Designing a minibinder against a Novel toxin 16 domain-containing protein

The surface our binder covers is a helical face of a Novel toxin 16 domain-containing protein from Stappiaceae, where small alanines lie among charged and polar side chains. Every structure and binding effect here comes from computation rather than measurement.

The target sequence, possibly one domain of the protein: MKYSVMMAMVFLTGFGAPAPGLASCNDVNLDLCSVAECRHRQSHVHPTCDVKRSCASVLPSQRDTLREYRARNENCAAARQYVTECFGGADAGHQEAIDSALRAANVCAVKLGEE

The 94-residue starting binder, our first working design: MTRDEFVEELARELGLSPRQAEHLRRILERRGATDEQLEVMRRELERVLRRGRRSPRDIAVDFGYRLSYERPPGIPPLLAGYMWNFLIYIAKPE

The two are predicted to dock like this:
């Protein structure tokens, strides 16, 4: 017996543990961003980064997918970098997340022949 | 093309508020967008505008797509990504 479909758990309430960005934004550098601006930027990270974007198993002939995933990776890196600017820069962990997304975009670009 | 000229033109075409235009200006400053890169982006905007009369939202989506998904030569990945995030998530023109 196997499951044909995985059902995602859907919570109808706004309940949730504080996102890392919300905790960080309480400590934002107020000379660089308001708390509201920091939270606005942070709200884009999940929808921008938590998508399929790896070109590792994408064939070079799948050019539209390669372009789409390249863009998704670049957009994710920028979204993360955009948050870190509210803090005057990224710590090593945040910088690695940005760099990882940029490396993933480069895999797409190489397959497109744009590297 | 200067940063101020690009921001003024895009703000006019998309109906950006003064606050949104200043936000765009800061993005371009922090990313170190060169005059050459700004001119490349302006040319892409012009191509979008030549496709006829469209809403600010349709212009922003098409422009963002050209800069990010198709990405013209000479536009760095982070600059493209910042423009996409600004156009689609931050400004969200109508």
């Amino acid at each position: 017996m196997k499951y044909s479909v995985m059902m995602a758990m859907v919570f109808l309430t706004g309940f949730g543990a504080p996102a890392p960005g919300l905790a960080s934004c309480n400590d934002v550098n107020l000379d660089l961003c308001s708390v509201a601006e920091c939270r606005h930027r942070q709200s884009h990270v999940h929808p921008t980064c938590d998508v399929k974007r790896s070109c590792a198993s994408v064939l070079p002939s799948q050019r539209d997918t390669l372009r789409e995933y390249r863009a998704r990776n670049e957009n994710c890196a920028a979204a993360r970098q955009y948050v870190t600017e509210c803090f005057g820069g990224a710590d090593a962990g945040h910088q690695e997340a940005i760099d990882s997304a940029l490396r993933a975009a480069n895999v797409c670009a190489v397959k497109l022949g744009e590297e | 093309m200067t940063r101020d000229e690009f921001v003024e033109e895009l703000a006019r075409e998309l109906g950006l508020s003064p606050r949104q235009a200043e936000h765009l200006r800061r993005i371009l400053e922090r990313r170190g967008a060169t005059d050459e890169q700004l001119e490349v982006m302006r040319r892409e905007l012009e191509r979008v505008l030549r496709r006829g009369r469209r809403s600010p939202r349709d212009i922003a989506v098409d422009f963002g797509y050209r800069l990010s998904y198709e990405r013209p030569p000479g536009i760095p990945p982070l600059l493209a990504g910042y423009m996409w995030n600004f156009l689609i998530y931050i400004a969200k023109p109508e």

Mutations are always in the binder, and residues belong to the binder unless assigned to the target.

We begin with E70, which has no steady contact, and loop residue R71, which forms a salt bridge with target E74 while resting against the like-charged target R70. How is predicted binding affected by E70L and R71L? Negatively. The variant has no reliable pose, perhaps because leucine cannot keep the salt bridge, though either mutation could be responsible.

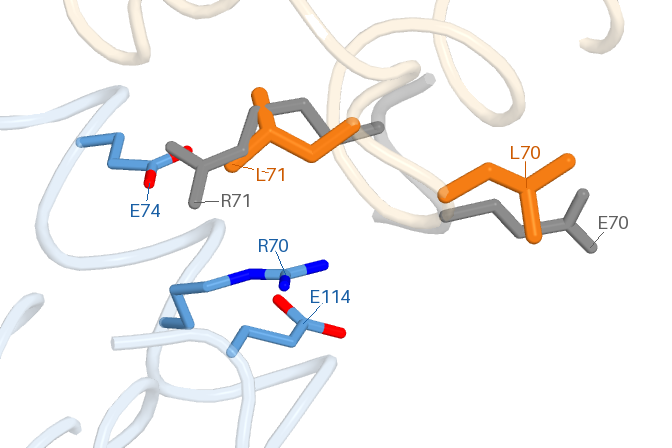
R71L and E70L overlaid on the earlier pose near target R70 and E74, with old side chains gray, new ones orange and target residues blue. The close-ups each come from a single predicted structure, whose polar contacts are dashed; the text follows the consensus of the predictions, so the two can differ.

R30, in helix 2, lies against target E85. Y82, in helix 5, hydrogen-bonds to that glutamate and also touches target A78, Q81 and Y82. What do R30K and Y82W do to computed binding strength? They leave it about the same, so neither is kept. Lysine makes a salt bridge with target E85, tryptophan moves its hydrogen bond to target Q81, and L78 reaches target L102. Both replacements resemble the originals, which may explain the tolerance.

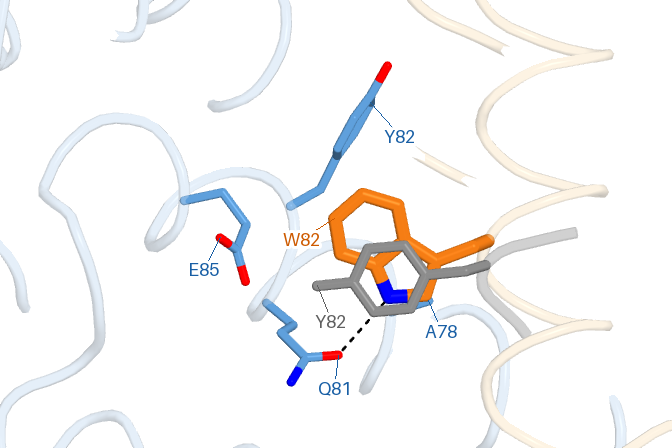
Y82W beside target A78, Q81, Y82 and E85.

L78 sits against target A77 and A78. Would L78H, with E70Y at the noncontacting position, change how the binder holds the target? Yes, it is predicted to bind more weakly, and its placement becomes uncertain. Polar histidine may be a poor partner for alanine methyl groups.

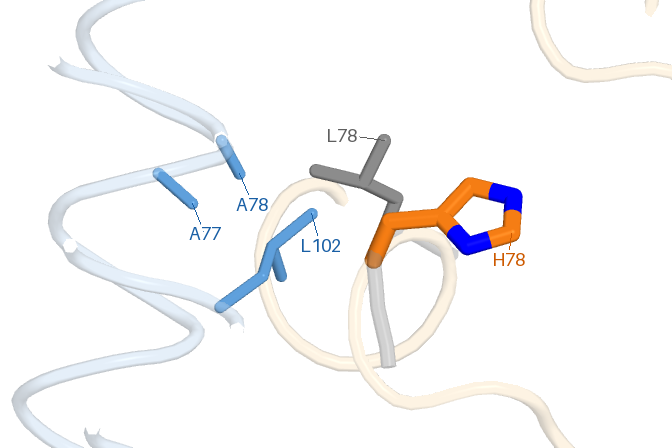
L78H overlaid on the earlier pose, near target A77, A78 and L102.

A80 grazes target E74 and N75, Y89 leans on target H44, and Y82 retains its original contacts. Does predicted binding rise after A80L, Y82W and Y89F? No, it falls, with no dependable pose. Tryptophan was tolerated earlier alongside R30K, so suspicion leans toward the added bulk at 80 or the missing hydroxyl at 89.

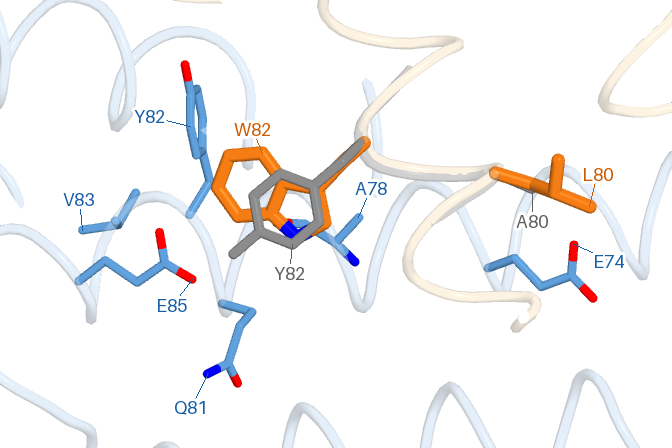
Y82W and A80L overlaid on the earlier pose, near target E74, A78, Q81 and Y82.

N85 hydrogen-bonds to the backbone of target N75 and touches target A79, while E70 has no regular partner. With E70R and N85D, would you expect a stronger or weaker binder? Weaker, in the prediction, and the complex is poorly defined. Aspartate lacks asparagine's hydrogen-bond donor, a plausible cause that this pair cannot isolate.

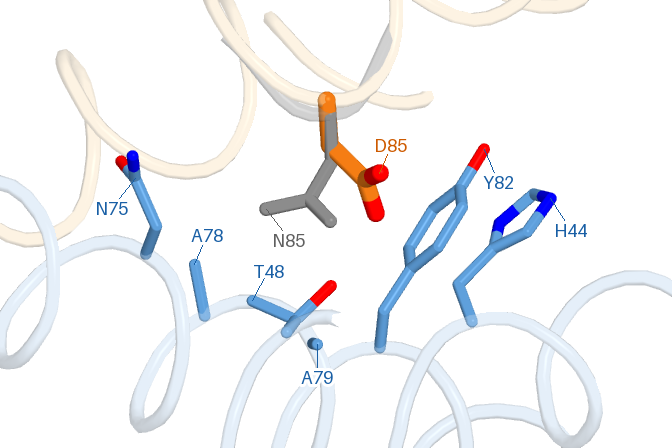
N85D overlaid on the earlier pose, near target N75, A78 and A79.

R31 forms a salt bridge with target E85, the glutamate that binder Y82 hydrogen-bonds to. How do R31Q and Y82L affect modelled binding? Positively, and this becomes the working design. Glutamine has no steady contact, while leucine nestles against target A78, Q81 and Y82, with a backbone hydrogen bond to that tyrosine. Both old links to target E85 are gone, so a smaller side chain at 82 may fit well enough to compensate.

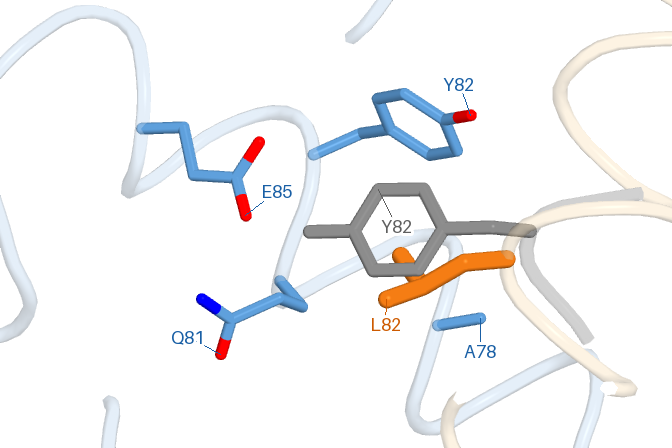
Y82L beside target A78, Q81, Y82 and E85.

R30 now has a salt bridge to target E85, S68 hydrogen-bonds to target N75, and G81 brushes target E74, N75 and A78. What is the impact of R30H, S68R and G81V? Predicted binding strength drops sharply, and no convincing pose emerges. Both polar links are at risk, and valine may crowd the space glycine leaves.

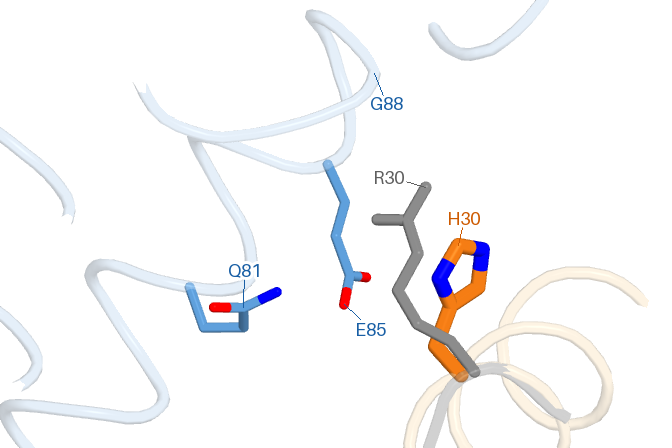
R30H overlaid on the earlier pose, near target Q81 and E85.

R19 has no lasting contact, H23 only skims target E37 and R41, and I27 rests on target Y82. Would R19V, H23W and I27K make any difference? Yes, computed binding is far weaker, with no trustworthy placement. Lysine may put a charge where the target's ring favors a nonpolar neighbor.

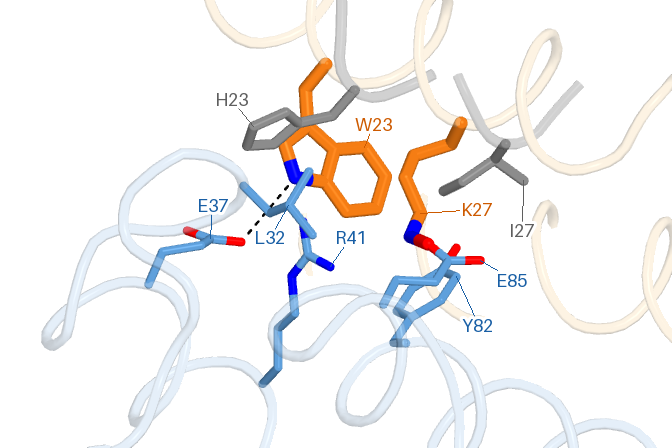
H23W and I27K near target E37, R41 and Y82.

Y69, in helix 4, lies on target E68 and A71, with a backbone hydrogen bond to target R70. L78 still covers target A77 and A78. Does binding rise with Y69F and L78V? No, it is predicted to fall steeply, leaving the pose in doubt. Valine may be too short for the alanines, though the lost hydroxyl could also matter.

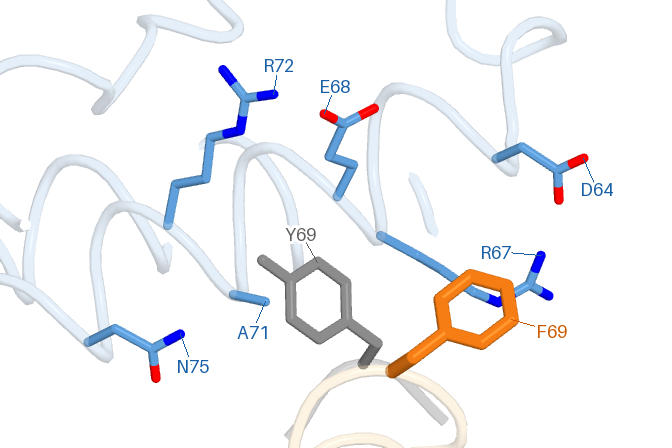
Y69F overlaid on the earlier pose, near target E68, A71 and R72.

Take S68, bonded to target N75, together with Y69 on target E68 and A71. Do S68K and Y69I give a stronger or weaker binder? A much weaker one in the model, which cannot place it confidently. Lysine may be too long for serine's hydrogen bond, and isoleucine offers no flat ring.

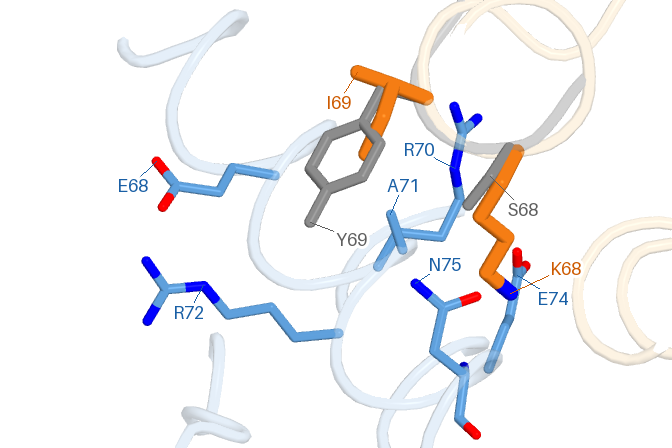
Y69I and S68K overlaid on the earlier pose, near target E68, A71 and N75.

R30 pairs with target E85, G81 scarcely meets the target, and I90 touches target Y82. How does predicted binding respond to R30M, G81A and I90L? Very negatively, with no settled pose. Methionine cannot form the salt bridge, which is one possible explanation among the three changes.

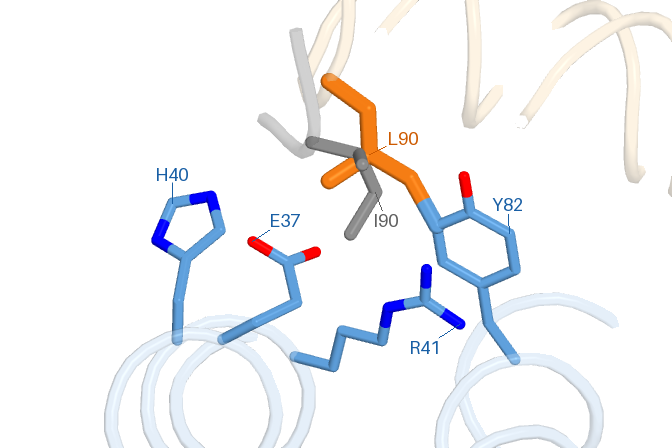
I90L near target H40, R41 and Y82.

L78 contacts target A77 and A78, and L82 contacts target A78, Q81 and Y82. What effect do L78I and L82Y have? Computed binding strength decreases greatly, and the docking is unreliable. Restoring tyrosine may undo the earlier gain, and isoleucine's branch near the backbone may fit poorly.

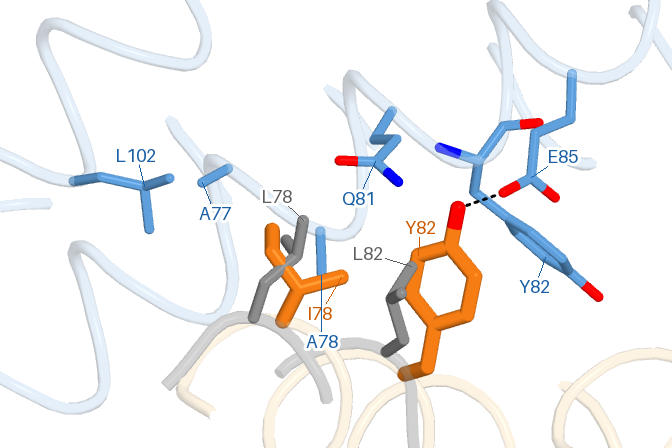
L82Y and L78I near target A77, A78, Q81 and Y82.

R26 only glances off target L32, while L82 remains against target A78, Q81 and Y82. Would R26L and L82H leave the binder binding any differently? Yes, far more strongly by prediction, and both join the working design. L26 has no steady contact. Histidine keeps the packing on target A78 and Y82 and hydrogen-bonds to target Q81, as Q31 now does too. L78 reaches target L102, although R30 approaches the like-charged target R41 and N85 loses contact with target A79 and Y82. A compact polar ring seems suited to this partly polar site, but R26L may share the credit.

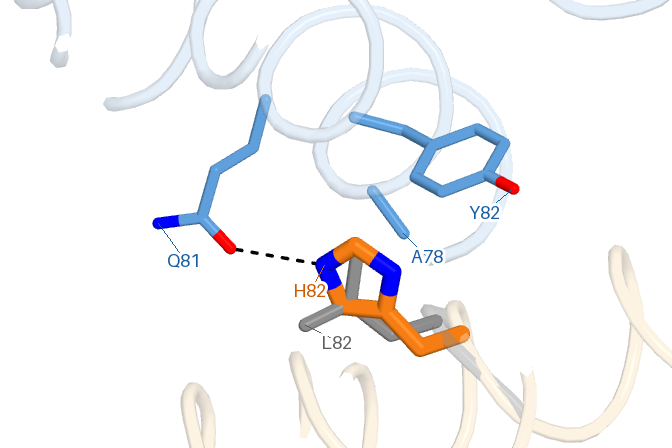
L82H beside target A78, Q81 and Y82.

Y69 lies on target E68 and A71, W84 on target N75, and Y89 on target H44. Does modelled binding rise after Y69W, W84Y and Y89S? Yes, it rises, and all three are carried forward. Tryptophan keeps the old contacts and extends to target R72, Y84 still meets target N75, and serine has no stable partner. H23 takes over from I27 and I90 against target Y82. The broader ring at 69 is a likely contributor, though it is not tested alone.

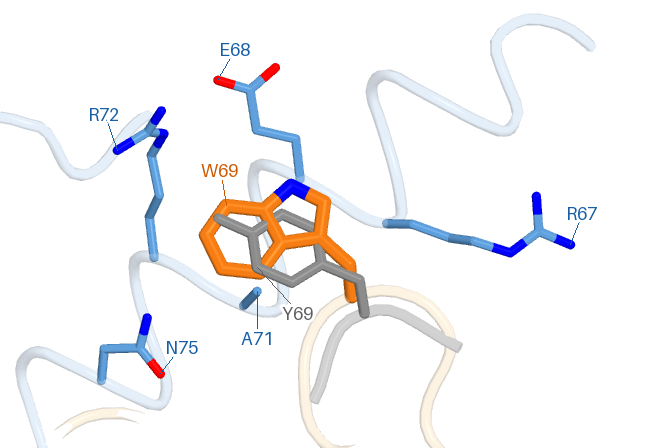
Y69W beside target E68, A71 and R72.

H23 now touches and hydrogen-bonds to target Y82, while G81 only grazes target E74, N75 and A78. Would you call the binder stronger or weaker with H23R and G81A? Neither, since predicted binding is comparable, and the working design stands. Arginine turns to a salt bridge with target E37 and a hydrogen bond with target H40. Alanine meets target E74, and I27 returns to target Y82. Elsewhere, L78 loses target Q81, so gains and losses may cancel.

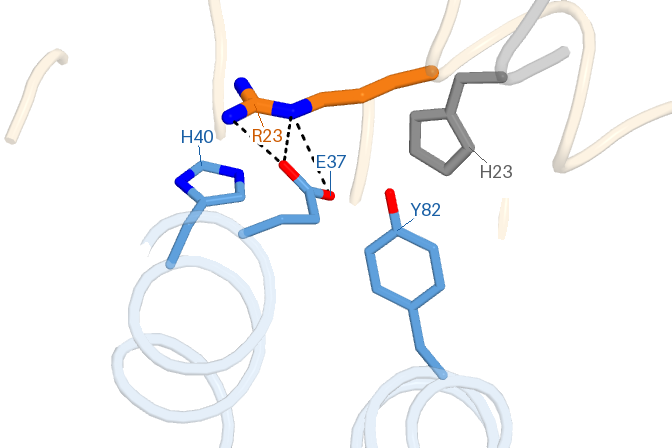
H23R near target E37, H40 and Y82.

P77 rests on target E74, and L78 spans target A77, A78, Q81 and L102. How is computed binding affected by P77D and L78G? Very negatively, and no credible pose remains. Aspartate probably repels the glutamate, while glycine removes leucine's packing surface.

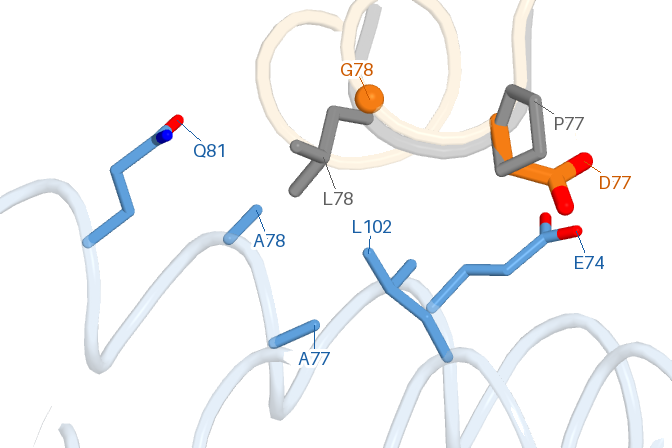
L78G and P77D overlaid on the earlier pose, near target E74, A77, A78 and L102.

The best design carries R26L, R31Q, Y69W, Y82H, W84Y and Y89S. It is predicted to bind far better than the start, with a confidently modelled interface.

Its sequence: MTRDEFVEELARELGLSPRQAEHLRLILERQGATDEQLEVMRRELERVLRRGRRSPRDIAVDFGYRLSWERPPGIPPLLAGHMYNFLISIAKPE

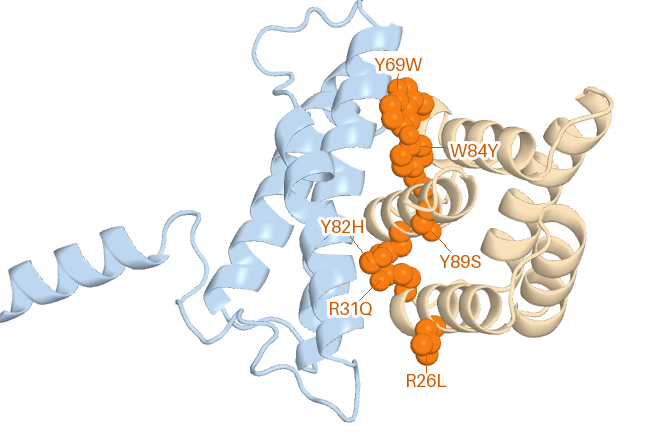
The final complex, with the target pale blue, the binder pale orange and side chains that differ from the start as orange spheres.

What does this target want? The predictions favor helix 5 lying across its alanine-rich patch, with leucine at 78 and a compact side chain at 82, best of all histidine bonding to target Q81. They favor a broad aromatic ring at 69 over target E68, A71 and R72, and another ring at 84 against target N75. Around these sit polar links, from S68 and N85 to target N75, R71 to target E74, H23 to target Y82, Q31 to target Q81, and a positive side chain at 30 to target E85.

The predictions disfavor replacing L78, removing the charge at 30 or 71, long basic residues at 68, acids at 77 or 85, and bulk at 80 or 81. Every round changes several residues, so these preferences remain inferences from combinations.